A binder for this site has to cover exposed hydrophobic side chains while accommodating the charged ones around them. The target is the 24 kDa subunit of respiratory-chain NADH dehydrogenase from Anaerococcus, or possibly one domain of it, and the binder is a 90-residue miniprotein. All structures and binding changes here come from computational prediction, with nothing measured.

Target sequence: MKIQVCAGARCTMLGSDIIYNRLSDFVEEFNNRIYKGDLDVQEIELEIEMVTCNDVCKKNKKNSPVVIVDGKIFTNAKTQVIMEYILDKAFEENFK

Starting binder: SRRRAILFMLRLFIIFIRYQAMNEFEGGGLSPATRLREAEEAEEAMEKAAAAIANGGMSVEEAAKKYEKEISSPEYRRIFRKMIRLLSKQ

In silico complex, binder last:
């Protein structure tokens, strides 16, 4: 599951660097704890990166900050919303 | 299996709660010791709920209502309700 945080100037002014740092800490915790070898579940690894500004940010300044998770675009992104989405998707991928 | 789903939900919950307890801006200005104590409280409540569903034949809704009351943090209680109901999607 790939998490992409917009590094555009407006997104950064609105806290995308803080979102990136918080999500990086969450990604580390998730990747270190999700599998202990005693469950037969599909392995899910989280990846996070900063990306250059895309058309979503340029199209409407209210969209900032932008976070993208496996192609799903979150506008006016909140760290909590992204984390809850990640947990929902991790469960869905293993039990749907 | 349903047992695997319950255990995986429990692991996801523990990951989330421990992350929240470690982050000061999510803790609402509470001391680190208070945040950790409330996190342990929430983890224990989910462990009890998971056991009640897996071994005691309790429904997800019954377990949610019974064990959410053991969680004093409003934020952790909300997360508890949200995550335990993932099992209803099975």
């Amino acid at each position: 599951m790939k998490i992409q945080v917009c590094a555009g100037a407006r997104c950064t002014m609105l806290g995308s660097d803080i979102i990136y740092n918080r999500l990086s800490d969450f990604v580390e915790e998730f990747n270190n704890r999700i599998y202990k070898g005693d469950l037969d579940v599909q392995e899910i690894e989280l990846e996070i990166e900063m990306v250059t500004c895309n058309d979503v940010c340029k199209k409407n300044k209210k969209n900032s900050p932008v976070v993208i998770v496996d192609g799903k675009i979150f506008t006016n992104a909140k760290t909590q919303v992204i984390m809850e989405y990640i947990l929902d998707k991790a469960f869905e991928e293993n039990f749907k | 299996s349903r047992r695997r789903a319950i255990l995986f939900m429990l692991r996801l919950f523990i990951i989330f709660i421990r992350y929240q307890a470690m982050n000061e801006f999510e803790g609402g200005g509470l001391s680190p010791a208070t945040r950790l104590r409330e996190a342990e409280e929430a983890e224990e409540a989910m462990e009890k709920a998971a056991a009640a569903i897996a071994n005691g034949g309790m429904s997800v809704e019954e377990a949610a209502k019974k064990y959410e009351k053991e969680i004093s943090s409003p934020e952790y209680r909300r997360i508890f309700r949200k995550m335990i109901r993932l099992l209803s999607k099975q």

At the start, the binder's first and fourth helices face a largely helical surface, where the target's F30, I34, L87, F91 and F95 lie among R33, D38 and E84. Each candidate is compared with the parent sequence, meaning the best design so far. Mutation positions always refer to the binder.

We begin with L to F at position 12 and L to I at position 86, which lower predicted affinity. In the first helix, L12 rests against the target's F30, L87 and F91, while L86 meets that same F91 from the fourth. The candidate has no reliable pose. A bulkier ring or a branch near the backbone could disturb this packing, but the pair cannot be separated.

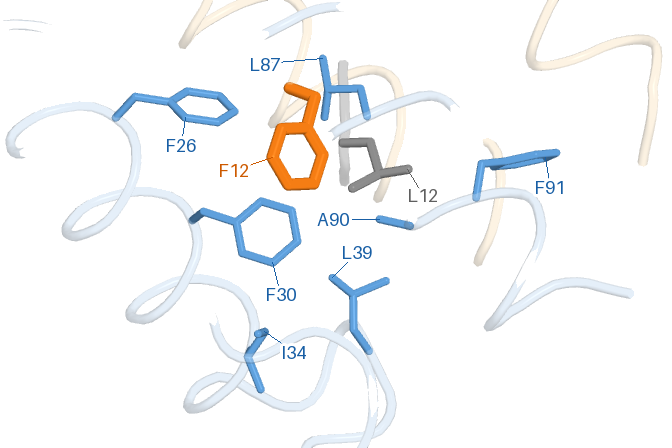
L to F at position 12 near the target's F30, L87 and F91, with the old side chain gray, the new one orange and target residues blue. These views use one predicted model apiece and draw its polar contacts as dashes; the text goes by what most predictions agree on, which may be fewer bonds.

With F to E at position 8 and K to E at position 82, the modelled complex weakens greatly and its geometry becomes uncertain. The parent's F8 lies among the target's I34, V41, F91 and F95, and its K82 touches the target's E84. Burying a carboxylate and placing one acid beside another are both plausible costs.

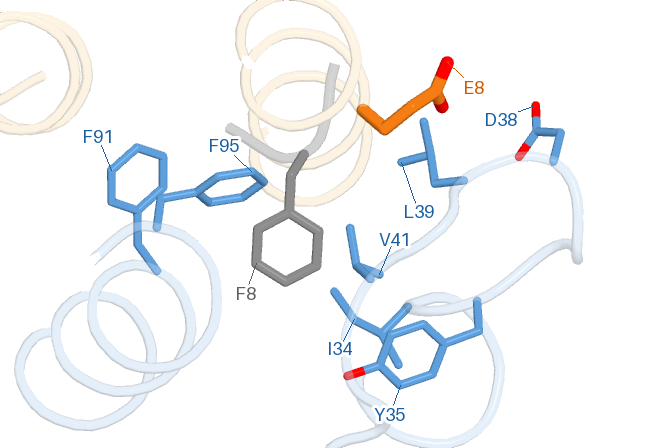
F to E at position 8, laid onto the parent's pose, near the target's I34, V41, F91 and F95.

Swapping A to F at position 5 is expected to give a weaker binder. This first-helix alanine sits against the target's F91 and F95. No dependable pose emerges, so we can only infer that a ring needs more room than the methyl group occupies.

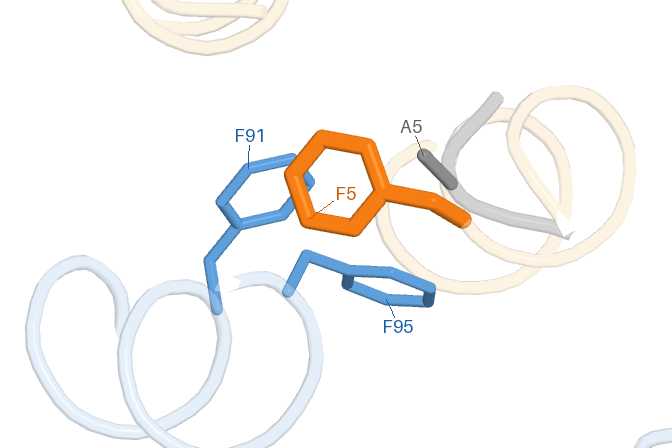
A to F at position 5, laid onto the parent's pose, beside the target's F91 and F95.

The predicted effect of R to N at position 78 is detrimental. From the fourth helix, R78 forms a salt bridge with the target's E84. The candidate's placement is uncertain, but short, neutral asparagine cannot supply that charge pairing, which probably explains the loss.

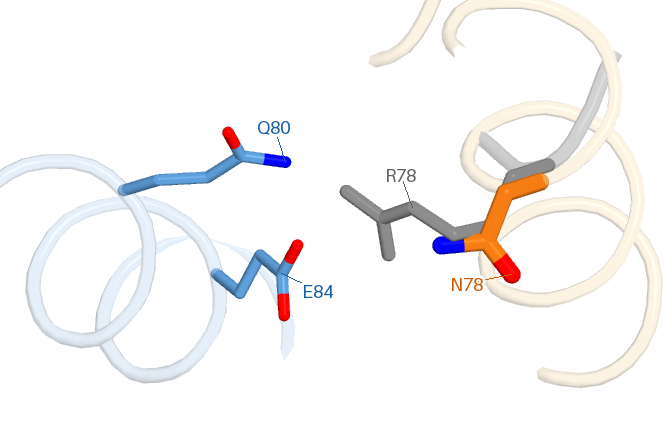
R to N at position 78, with the target's Q80 and E84.

For F to Y at position 8 with L to R at position 12, the prediction is much weaker binding. Both parent residues nestle into the hydrophobic patch around the target's F91. A hydroxyl or a charge could be costly to bury there, though with paired mutations and no trustworthy pose we cannot apportion blame.

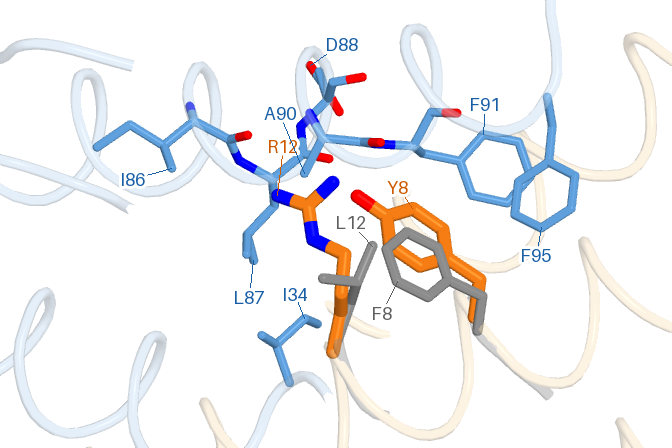
F to Y at position 8 and L to R at position 12, laid onto the parent's pose, near the target's I34, L87, F91 and F95.

Computed affinity falls with M to R at position 9. The first-helix methionine lies against the target's F91, and the new contacts cannot be established. Arginine can stack on aromatic rings, but here the cost of stripping water from its charge may outweigh that benefit.

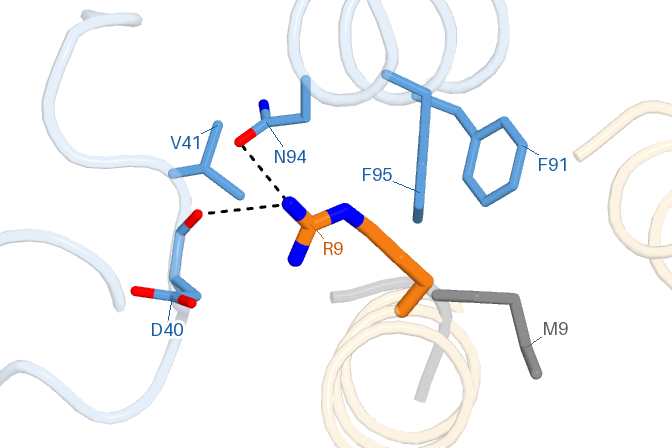
M to R at position 9, near the target's F91, N94 and F95.

Under R to G at position 18 and I to H at position 79, the predicted complex is far weaker, with no settled arrangement. The parent's R18 touches the target's like-charged R33, and its I79 only grazes the target's Q80. Glycine removes a repulsion but may loosen the first helix, while histidine may fit poorly in the fourth.

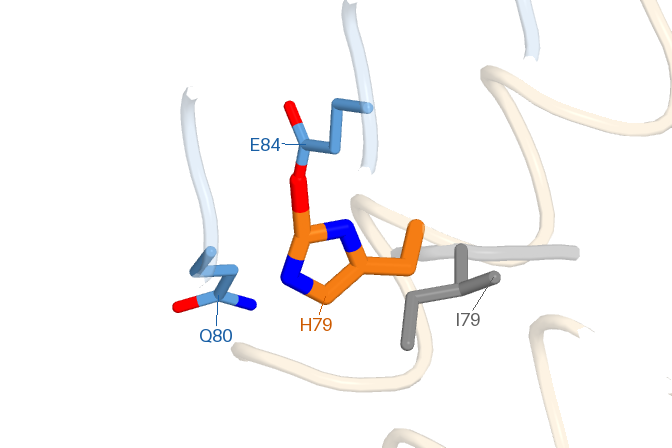
I to H at position 79, with the target's Q80 and E84.

Exchanging Y to I at position 19 yields a stronger predicted binder. The first-helix tyrosine hydrogen bonds to the backbone of the target's R22 and contacts its D25, F26 and M83. Isoleucine gives up the hydrogen bond, keeps the other contacts and adds the target's E29. Elsewhere, the binder's I15 reaches the target's F26 and its R11 hydrogen bonds to the target's R33 backbone, although its E26 loses a salt bridge to the target's R22. The smaller side chain may let the helix seat better. This candidate becomes the parent sequence.

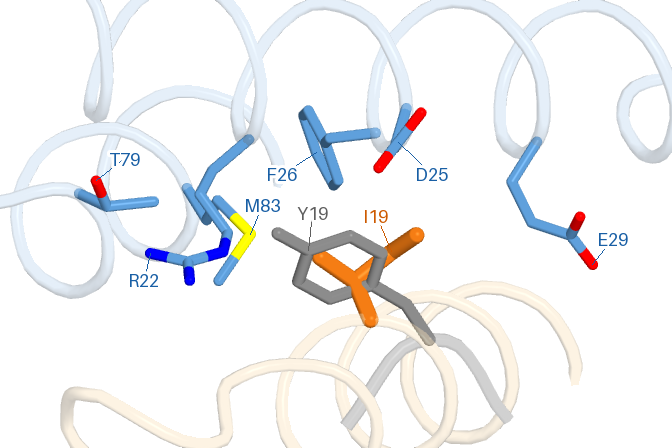
Y to I at position 19, among the target's R22, D25, F26, E29 and M83.

The computed effect of V to I at position 60 is unfavorable. Neither residue at this third-helix position steadily touches the target. The binder's E26 regains its salt bridge, while its R11 loses the backbone hydrogen bond and its M83 leaves the target's L87. Any effect appears indirect, and local contacts do not explain it.

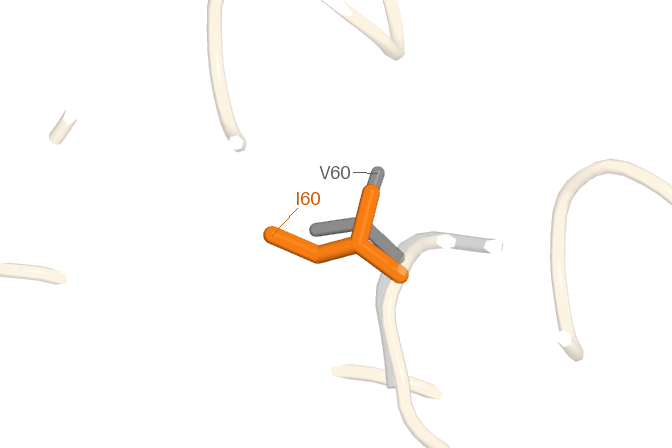
V to I at position 60, with no target residue close enough to draw.

For I to P at position 15, the forecast is a large loss of binding. The parent's I15 sits among the target's F26, E29, F30, R33 and I34. Proline lacks the backbone NH that a helix needs, so it probably distorts the first helix as well as removing packing. No convincing pose is found.

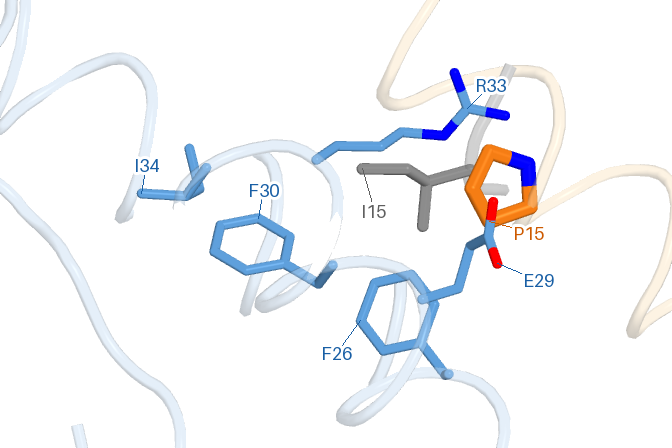
I to P at position 15, facing the target's F26, E29, F30, R33 and I34.

Predicted affinity drops sharply with M to I at position 83. The binder's methionine extends from the fourth helix to the target's L87. The new geometry is unresolved, but isoleucine, though also hydrophobic, is shorter and branched, and may be unable to follow the same path.

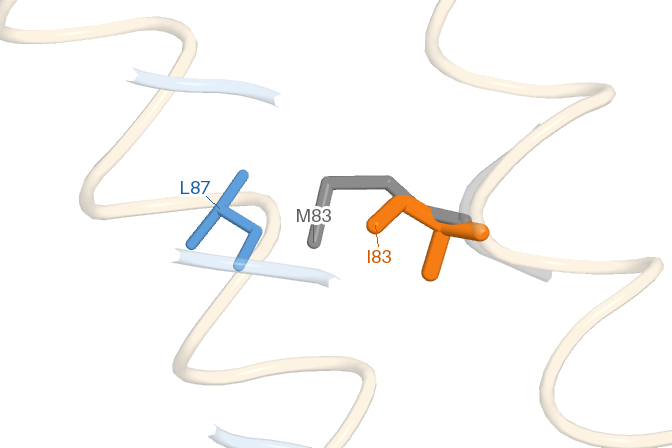
M to I at position 83, beside the target's L87.

Given L to V at position 7 and R to K at position 18, the modelled complex weakens substantially. In the first helix, L7 touches the target's loop residue L39, and R18 lies near the target's R33. Valine shortens the reach and lysine keeps the like charge, but without a credible pose the responsible mutation is unknown.

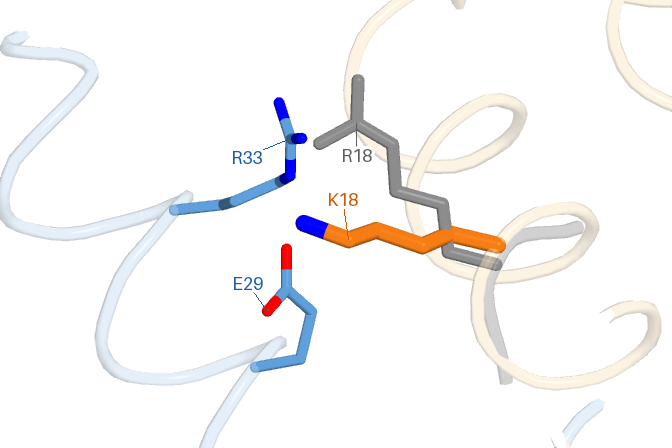
R to K at position 18, near the target's E29 and R33.

Introducing I to V at position 15 and Q to M at position 90 should, by prediction, leave a far weaker binder. Valine trims a side chain that packs by the target's F26, F30 and I34, and methionine replaces the terminal glutamine lying on the target's F95. Lost packing at 15 would fit the proline result, but the pose is doubtful and either mutation could contribute.

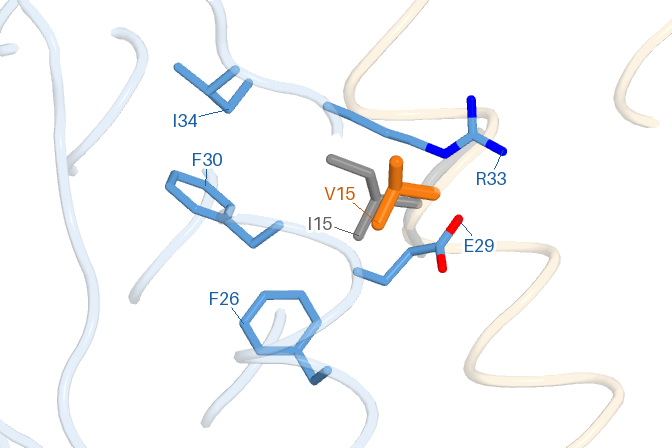
I to V at position 15, laid onto the parent's pose, near the target's F26, F30 and I34.

The modelled effect of E to D at position 75 is strongly detrimental. This fourth-helix glutamate hydrogen bonds to the target's Q80. Aspartate keeps the charge but is one methylene shorter and less suited to helices. Reach may therefore matter, although the candidate cannot be placed reliably.

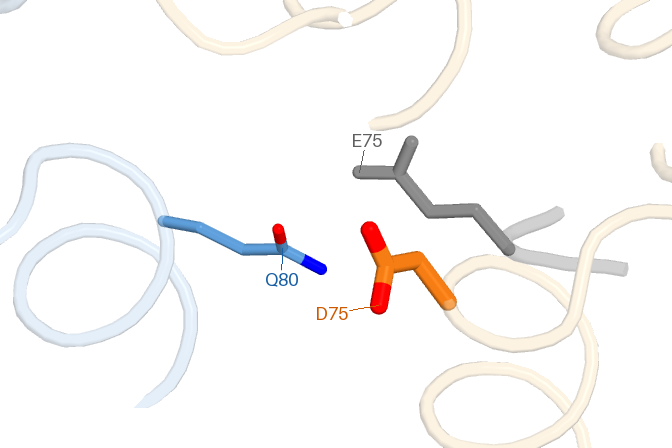
E to D at position 75, beside the target's Q80.

For R to L at position 11, the prediction is improved binding. The first-helix arginine forms a salt bridge with the target's D38, hydrogen bonds to its R33 backbone and touches its L39. Leucine abandons the polar bonds and packs against the target's I34 and L39, while the binder's R4 gains a salt bridge to the target's D40. Nonpolar packing may be worth more here than polar bonds that compete with water. The mutation is carried into the parent sequence.

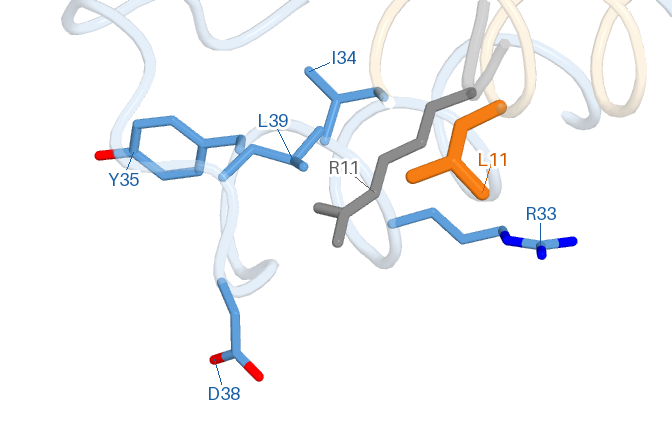
R to L at position 11, near the target's R33, I34, D38 and L39.

Computed affinity declines with K to R at position 82. By now the lysine forms salt bridges with the target's E84 and D88, and arginine keeps them while adding packing on E84. Farther off, the binder's R4 loses its salt bridge and its L7 leaves the target's L39, though other contacts form. The larger group may shift the binder unfavorably.

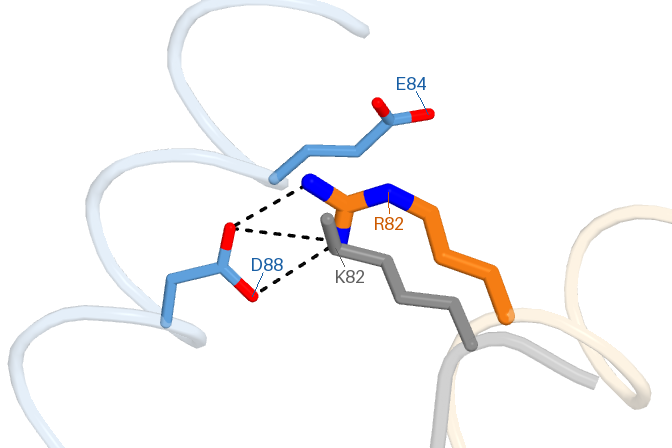
K to R at position 82, with the target's E84 and D88.

Owing to I to K at position 79, the predicted complex weakens greatly. Both side chains pack against the target's E84, but lysine forms no salt bridge with it. First-helix contacts reshuffle, with the binder's L12 leaving the target's F30 and its I15 arriving there. This hardly explains so large a loss; perhaps isoleucine helps support the binder's own helices.

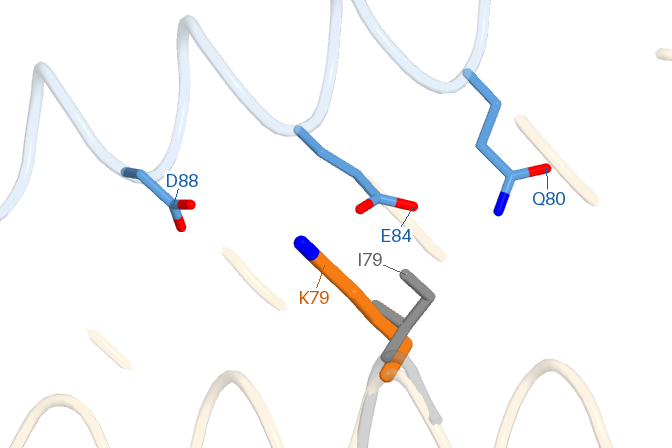
I to K at position 79, near the target's Q80, E84 and D88.

Swapping M to L at position 9 and L to A at position 12 gives a stronger predicted binder. The parent's M9 now only brushes the target's F91, whereas leucine packs against it. Alanine keeps the target's L87 but releases its F30, I34 and F91. Meanwhile, the binder's F8 gains the target's F30 and its A5 gains F91. A smaller residue at 12 may let its neighbors settle closer, consistent with the poor showing of candidates carrying F or R there, but neither mutation is tested alone. Both are kept.

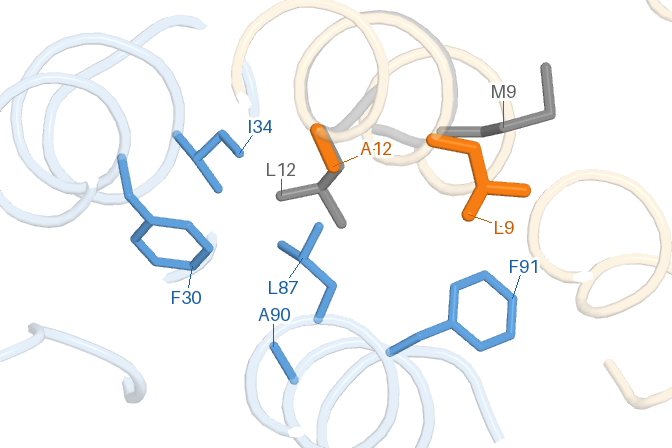
M to L at position 9 and L to A at position 12, near the target's F30, I34, L87 and F91.

The best design thus combines Y to I at position 19, R to L at position 11, M to L at position 9 and L to A at position 12. It is predicted to bind far better than the starting design, with a confidently modelled interface.

Final binder: SRRRAILFLLLAFIIFIRIQAMNEFEGGGLSPATRLREAEEAEEAMEKAAAAIANGGMSVEEAAKKYEKEISSPEYRRIFRKMIRLLSKQ

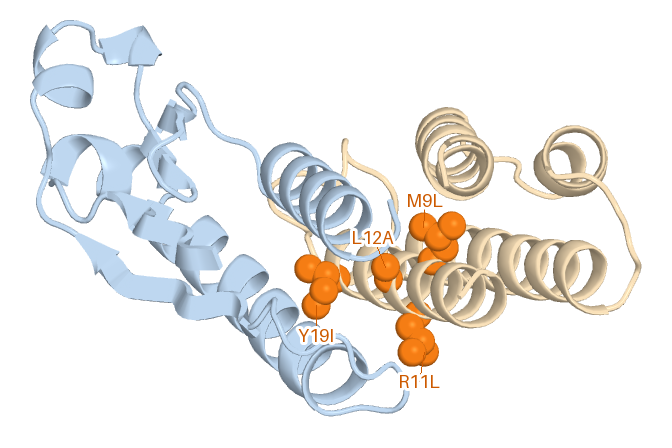
The final complex, with the target pale blue, the binder pale orange and side chains that differ from the start as orange spheres.

For this target, the predictions favor a closely fitted nonpolar face on the binder's first helix. F8 sits among the target's F30, I34, F91 and F95, supported by a small A5, leucines at 7, 9 and 11 and, in combination with L9, a small A12. The binder's I15 and I19 cover the target's F26, and its F16, never varied, lies on the target's M83 and L87.

On the fourth helix, the predictions favor E75 for the target's Q80, R78 and K82 for the target's E84, a nonpolar I79, and a flexible M83 against the target's L87. They disfavor charge in the hydrophobic patch, extra bulk at position 5 and proline in the first helix. They also caution against assuming that similar side chains are interchangeable: E to D, K to R and M to I each weaken the modelled binding.